# Fitting a nanobody to a HepT-like domain

A surface that mixes charged and oily side chains poses a double problem: a binder must cover the nonpolar parts without stranding any charge. The site used here, on a bacterial HepT-like domain-containing protein, is such a surface. Its helices display acids, bases and hydrophobic residues close together, next to a short strand.

Target sequence: MRVLGSILHDFYTCIENIFRKIAINIDDELPSDPTWHSILLNRMSLNIANIRKNVINEDLKEILYDYLRFRHIFRNVYGFKLNWDKMGHLVKSIESTHKTTNKQITEFLEFLEKMQ

Starting nanobody: QVQLQESGGGLVQAGGSLRLSCAASGNNFSRYDFGWYRQAPGKERELVASIYVGGLQPYADSVKGRFTISRDNAKNTVYLQMNSLKPEDTAVYYCAATDRTIVPENVFGPSAYAYWGQGTQVTVSS

Predicted starting complex, target first:
Amino acid sequence: MRVLGSILHDFYTCIENIFRKIAINIDDELPSDPTWHSILLNRMSLNIANIRKNVINEDLKEILYDYLRFRHIFRNVYGFKLNWDKMGHLVKSIESTHKTTNKQITEFLEFLEKMQ
Amino acid sequence: QVQLQESGGGLVQAGGSLRLSCAASGNNFSRYDFGWYRQAPGKERELVASIYVGGLQPYADSVKGRFTISRDNAKNTVYLQMNSLKPEDTAVYYCAATDRTIVPENVFGPSAYAYWGQGTQVTVSS
């Protein structure tokens, strides 16, 4: 249980670090709002006029919100119990989500190289 | 935008059960995360249980094993089944909702939720 939670936590954190690098180096700004994690994720699905195309599509964004939500539950779980039988879809889909995320990020980076 | 109306509160003897309902009106019920909070006299509002679009259901330690949160997307309703009630469960119970895309750092604090019901009183007599 705790090992699986740590894997899910680190999975999203790694993806978010890539998104933070895109926001810093291409968008030239990180969100500063207390909900910046969700603003950053949403921003990766947007076409930003005169800056860049979307990094991920809407379907992947919807999937990643589940992992983001879990990470913040996991970080704040002190004093709470989770219904762990309800996290099964996150564990089951982690490999396919990882592959899809890597594919879309890679395609985005290749597109940027062609534009340079 | 969603509006929330709680029902099902009342007076119950210790050891008894109640089922709270939270009827949600407005669009996109299936895109909201929900929580039940409670506030006892002289205390701060505290999270009892949450249910997220992704299926996760955290429970406060004080209610785990006794309370069950659930949702019915067809009826646009969230429930809190409260069993083995204790006098310390006496409080006003609030339903809260927020768009699933709003994920703050502290997901259990009341500031995590944008929409609130009016509350329903639960009183557990000894």
């Amino acid at each position: 249980m705790r090992v699986l939670g740590s894997i899910l936590h680190d999975f999203y954190t790694c993806i978010e670090n890539i998104f933070r690098k895109i926001a810093i180096n291409i968008d030239d700004e990180l969100p500063s709002d207390p909900t910046w994690h969700s603003i950053l994720l949403n921003r990766m699905s947007l076409n930003i006029a005169n800056i860049r195309k979307n990094v991920i599509n809407e379907d992947l964004k919807e999937i990643l919100y589940d992992y983001l939500r879990f990470r913040h539950i996991f970080r704040n779980v002190y004093g709470f119990k989770l219904n762990w039988d309800k996290m099964g879809h996150l564990v089951k889909s982690i490999e396919s989500t990882h592959k899809t995320t890597n594919k879309q990020i890679t395609e985005f980076l290749e597109f940027l190289e062609k534009m340079q | 935008q969603v509006q929330l109306q709680e029902s099902g509160g009342g007076l119950v003897q210790a050891g008894g059960s109640l089922r709270l309902s939270c009827a949600a009106s407005g669009n996109n019920f299936s895109r909201y995360d929900f929580g039940w909070y409670r506030q006892a006299p002289g205390k701060e509002r505290e999270l009892v249980a949450s249910i997220y679009v992704g299926g996760l259901q955290p429970y406060a330690d004080s209610v785990k094993g006794r309370f069950t949160i659930s949702r019915d997307n067809a009826k646009n309703t969230v429930y809190l089944q409260m069993n083995s009630l204790k006098p310390e469960d006496t409080a006003v119970y609030y339903c809260a909702a927020t768009d699933r895309t709003i994920v703050p750092e502290n997901v259990f604090g009341p500031s995590a939720y944008a929409y609130w019901g009016q509350g329903t009183q639960v009183t557990v007599s000894s």

All structures and binding outcomes here were computed, and none was measured. Residues are numbered sequentially along each chain, not by an antibody scheme. Each mutant carried one edit to the nanobody and was compared with the working design, the best found up to that point.

## The helical face and the nearby strand

Changing glycine 54 to tyrosine, in CDR2, greatly reduced predicted binding. The glycine backbone had hydrogen-bonded to the target's His89, whereas the mutant could not be placed reliably on the target. Glycine has no side chain, and there may have been no room for one.

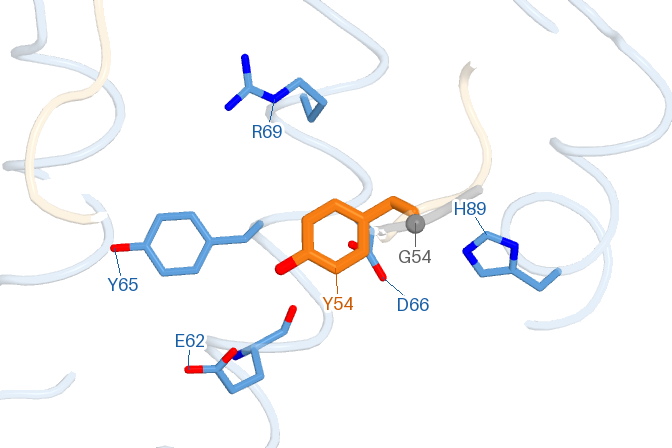
Glycine 54 to tyrosine, overlaid on the earlier pose near Asp66, Arg69 and His89, with the old residue gray, the new one orange and target residues blue. Here and below, any dashes link polar atoms that lie close in one sampled model; the text counts only contacts that most of the models share.

The edit of aspartate 33 to glycine, in CDR1, came out far behind in the prediction. The aspartate had formed a salt bridge with the target's Arg69, and without it no trustworthy binding arrangement emerged. That arginine probably needed an opposite charge nearby.

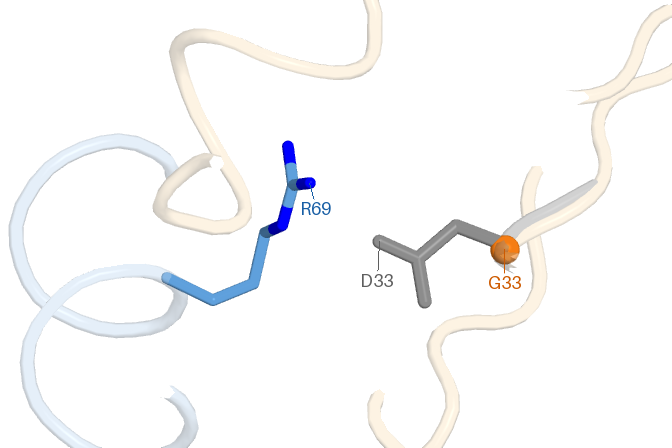
Aspartate 33 to glycine, overlaid on the earlier pose beside the target's Arg69.

In CDR3, phenylalanine 108 to tryptophan was expected to hurt badly. The phenyl ring had rested against the target's Ile73, Asn76 and Phe80, but the mutant's position was uncertain. Although tryptophan is also aromatic, its larger ring system may not have fitted.

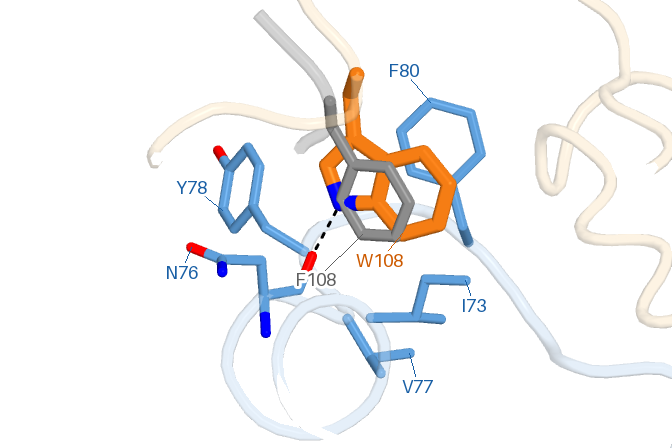
Phenylalanine 108 to tryptophan, with the target's Ile73, Asn76 and Phe80.

With glycine 54 to leucine, the nanobody was predicted to bind much more weakly. No dependable model of the complex remained in which to look for the bond to the target's His89. Since leucine fared like tyrosine, bulk seemed a likelier obstacle than aromaticity.

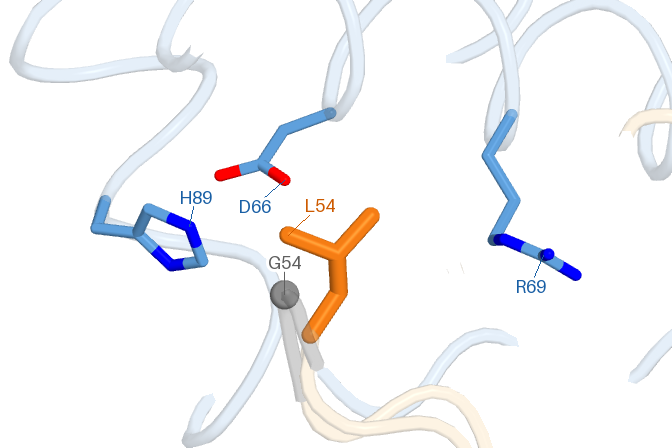
Glycine 54 to leucine, near the target's Asp66, Arg69 and His89.

Valine 103 to isoleucine, in CDR3, improved predicted binding. Like valine, isoleucine nestled among the target's Ser38, Leu68, Arg69 and His72. Its backbone hydrogen bond to Ser38 disappeared, as did a salt bridge from the nanobody's Asp61 to the target's Lys81, so the contacts did not explain the gain. The extra carbon may simply have filled the space better. This mutant became the working design.

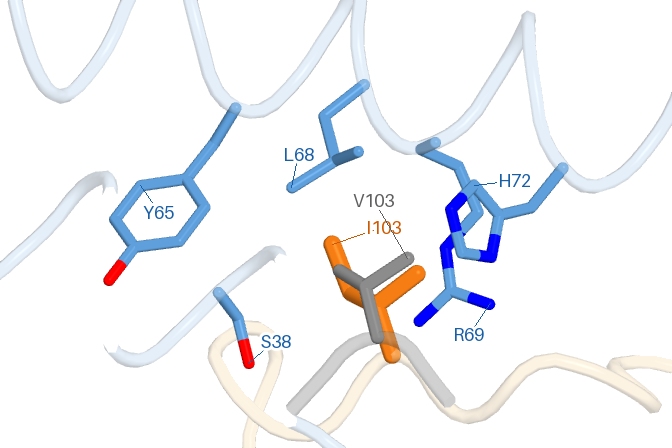
Valine 103 to isoleucine, among the target's Ser38, Tyr65, Leu68, Arg69 and His72.

## Around the acidic patch

Arginine 100 to tyrosine, also in CDR3, was expected to reduce affinity sharply. The arginine had formed salt bridges with the target's Glu62 and Asp66 while lying against Tyr65. Tyrosine still touched Tyr65, hydrogen-bonded to Glu62 and added a backbone bond to Arg69. Those neutral contacts apparently could not replace a positive charge beside the acids.

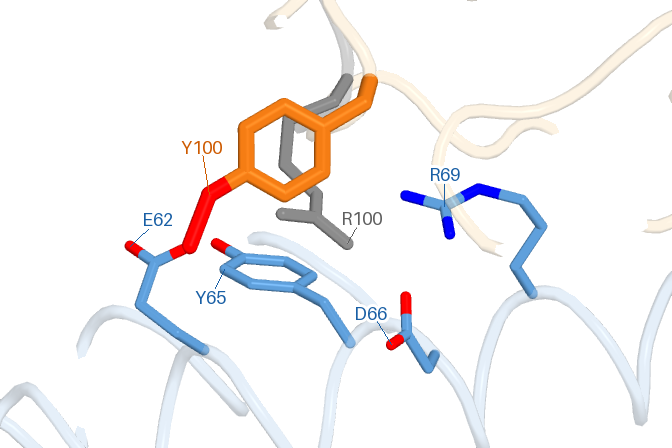
Arginine 100 to tyrosine, with the target's Glu62, Tyr65, Asp66 and Arg69.

Predicted binding fell steeply with glycine 54 to histidine. In the working design, the glycine only grazed the target's Asp66 and His89, yet the mutant had no credible placement. A polar ring did no better than the other large side chains, suggesting that glycine mattered for its small size or backbone freedom.

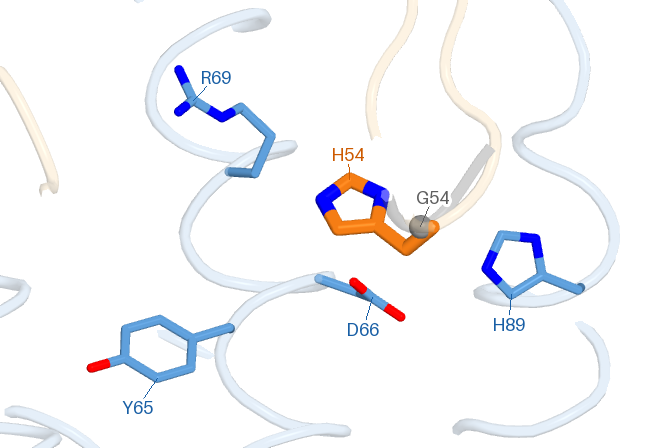
Glycine 54 to histidine, overlaid on the earlier pose near the target's Tyr65, Asp66, Arg69 and His89.

The mutant carrying arginine 31 to asparagine, in CDR1, came out behind in the prediction. Arginine had made a salt bridge with the target's Glu62, while the shorter, neutral asparagine kept no consistent contact. It probably lacked the reach and the charged tip for that pairing.

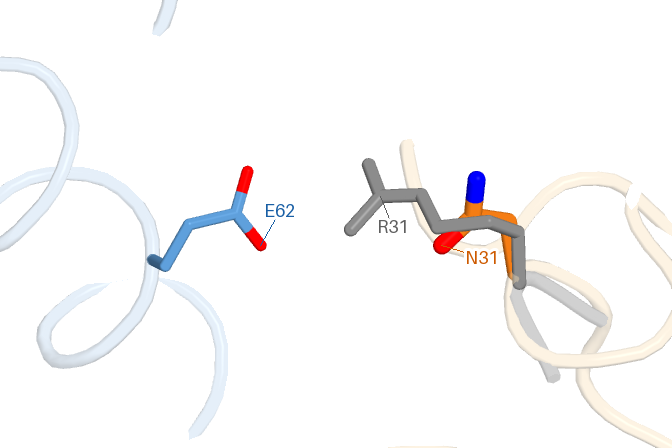
Arginine 31 to asparagine, with the target's Glu62.

## Ile73 and the surrounding helix

Phenylalanine 108 to leucine was predicted to weaken binding greatly. In the working design, the ring touched the target's Ile73 and Asn76; leucine kept Asn76 and met Phe80 but left Ile73. The loop's other contacts shifted too. The nanobody's Ile102 lost its backbone bond to the target's Arg69, while Arg100 gained one, left the target's Tyr65 and brought its positive charge close to that of Arg69. The ring may therefore have helped position the loop.

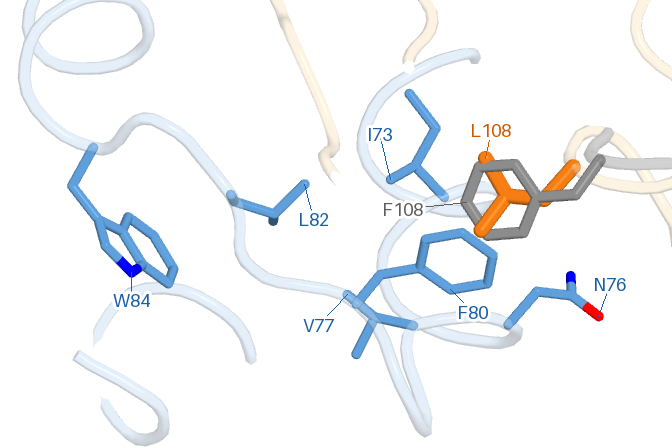
Phenylalanine 108 to leucine, with the target's Ile73, Asn76 and Phe80.

Tyrosine 52 to glycine, in CDR2, was expected to hurt considerably. The tyrosine had covered the target's Arg69 and Ile73, and glycine made no lasting contact. The nanobody's Asp33 pressed closer against Arg69, while its Arg100 lost touch with the target's Tyr65. Removing the ring probably left a gap.

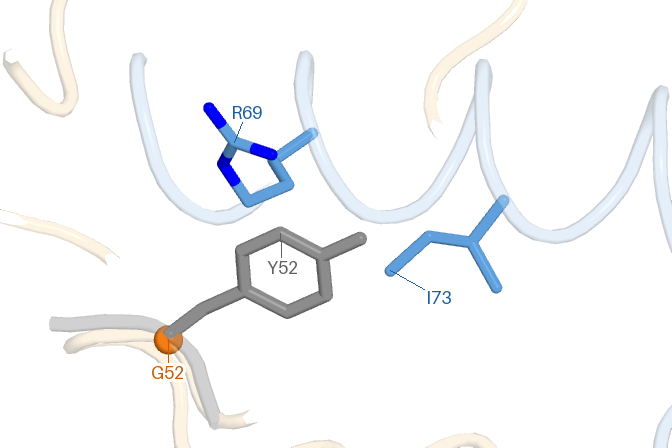
Tyrosine 52 to glycine, facing the target's Arg69 and Ile73.

For arginine 100 to asparagine, predicted binding was severely reduced. In place of a complex with salt bridges to the target's Glu62 and Asp66, the prediction offered no reliable arrangement. Asparagine, like tyrosine, can donate hydrogen bonds but is uncharged, which again pointed to a need for positive charge.

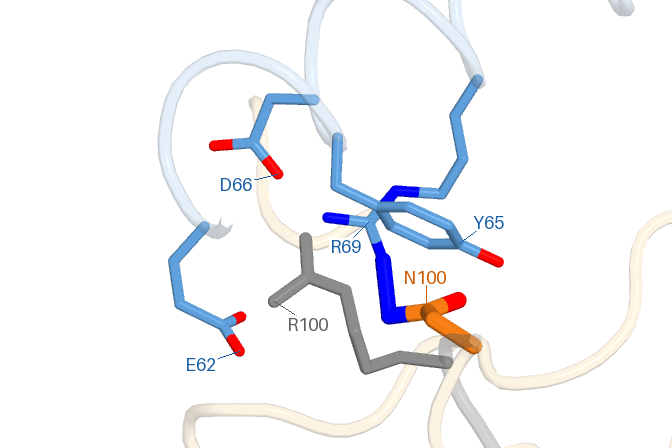
Arginine 100 to asparagine, near the target's Glu62, Tyr65, Asp66 and Arg69.

Phenylalanine 108 to isoleucine came out behind in the prediction, though by less than leucine had. It too exchanged the target's Ile73 for Phe80 and retained Asn76, while the nanobody's Ile103 regained its backbone bond to the target's Ser38. With larger and smaller replacements both losing, the position seemed to suit the size and flatness of a phenyl ring.

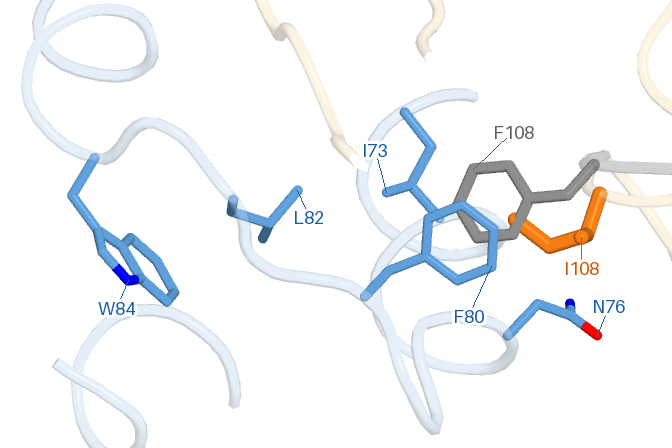
Phenylalanine 108 to isoleucine, with the target's Ile73, Asn76 and Phe80.

Next door, valine 107 to proline was expected to enhance affinity. Proline touched the same target residues as valine, His72, Ile73 and Asn76, and the nanobody's Ile103 now also reached the target's Tyr65. Because proline restricts the backbone, it may have held CDR3 in a well-fitting shape. The working design now carried both Ile103 and Pro107.

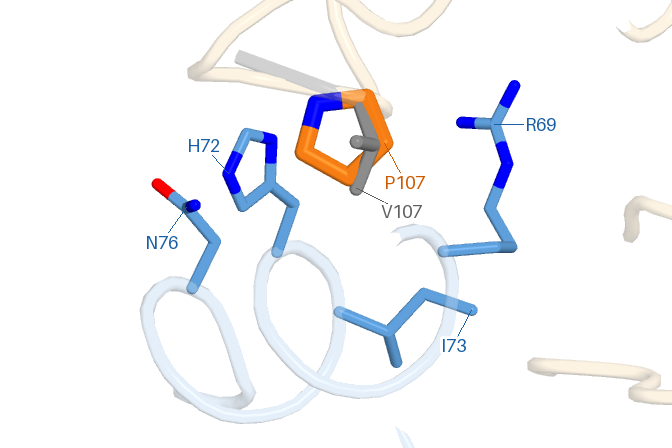
Valine 107 to proline, beside the target's His72, Ile73 and Asn76.

## The CDR1 and CDR2 side

With arginine 31 to lysine, the nanobody was predicted to bind more weakly. Lysine kept the charge but did not sustain the salt bridge to the target's Glu62. The nanobody's Leu56, Gln57 and Pro58 also lost contact with the target's Arg69, Lys86 and Ile73, respectively, although its Asn106 met the target's Asn76. Taken with the asparagine result, this suggested that arginine's length and broad guanidinium tip mattered beyond charge alone.

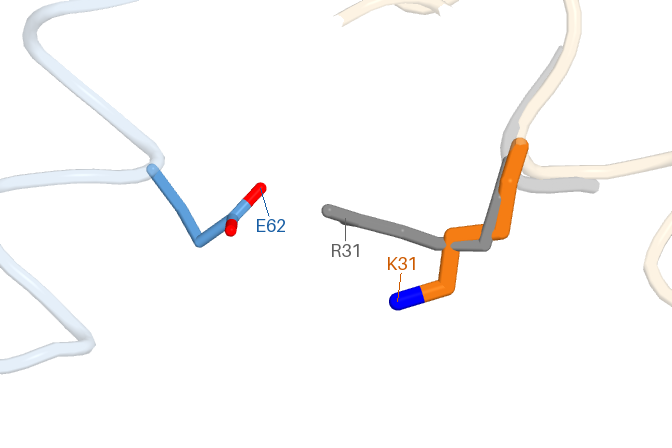
Arginine 31 to lysine, with the target's Glu62.

Leucine 56 to proline, in CDR2, fell far behind in the prediction. Leucine had lain against the target's Arg69, Phe70, Ile73 and Met87, but the mutant could not be positioned with confidence. Proline probably filled this largely nonpolar hollow poorly and may also have distorted the loop.

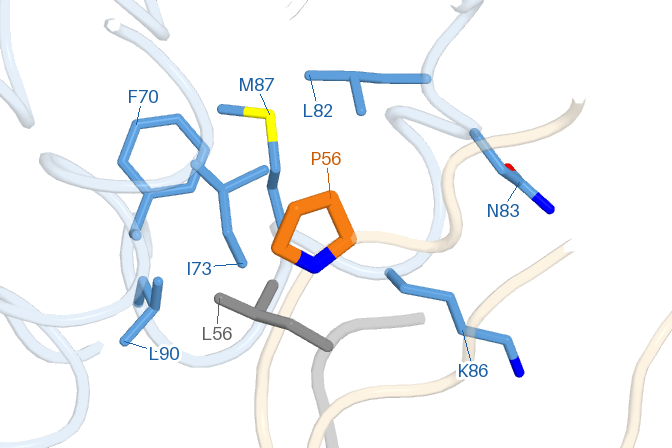
Leucine 56 to proline, near the target's Phe70, Ile73 and Met87.

Tyrosine 52 to histidine brought a large drop in predicted binding. Where tyrosine had spanned the target's Arg69 and Ile73, the mutant yielded no convincing complex. As with glycine, the likely cost was lost coverage, since histidine's ring is smaller and more polar.

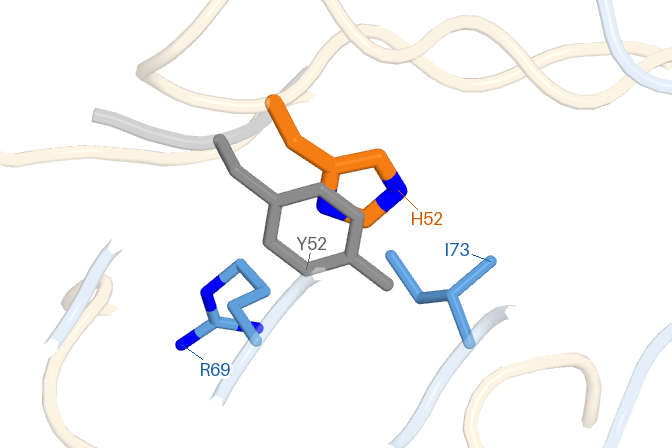
Tyrosine 52 to histidine, with the target's Arg69 and Ile73.

Leucine 56 to methionine was expected to reduce affinity greatly. Methionine touched the same target residues, Arg69, Phe70, Ile73 and Met87, and only the contact between the nanobody's Pro58 and Ile73 vanished. That hardly explained so large a loss. Leucine's branched shape may have fitted better than either a flexible chain or a proline ring.

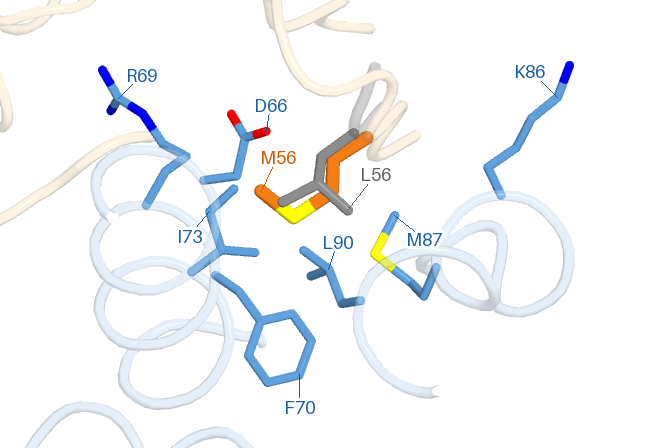
Leucine 56 to methionine, among the target's Arg69, Phe70, Ile73 and Met87.

## The whole interface

The best design combined valine 103 to isoleucine with valine 107 to proline. It came out far ahead of the start in the prediction, with a confidently modelled interface.

Final nanobody: QVQLQESGGGLVQAGGSLRLSCAASGNNFSRYDFGWYRQAPGKERELVASIYVGGLQPYADSVKGRFTISRDNAKNTVYLQMNSLKPEDTAVYYCAATDRTIIPENPFGPSAYAYWGQGTQVTVSS

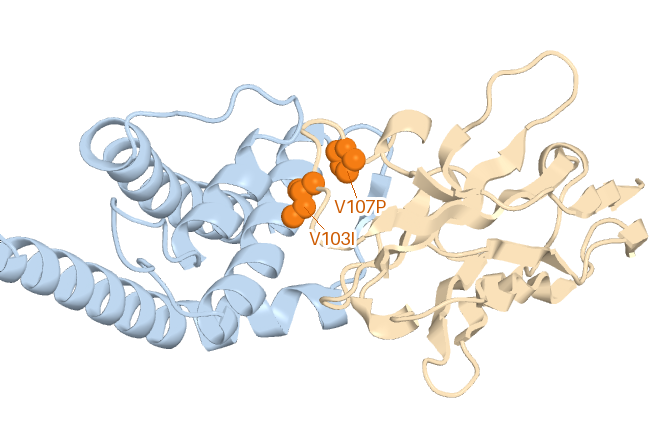
The final complex, with the target pale blue, the nanobody pale orange and the changed side chains as orange spheres.

For this target, the predictions favor matching charges: nanobody arginines at 31 and 100 facing Glu62, the latter also reaching Asp66, and aspartate at 33 facing Arg69. Around the target's Ile73, they favor tyrosine at 52, leucine at 56 and phenylalanine at 108. The predicted gains came from modest nonpolar changes near the target's His72, with isoleucine at 103 and proline at 107. The nanobody's Tyr59 and Asp61 also made backbone bonds to the target's Lys81 and Gly79, respectively, though neither position was tested.

The predictions argue against adding bulk at nanobody position 54, removing those paired charges, or assuming that a similar side chain will do, as with lysine at 31, methionine at 56 or tryptophan at 108.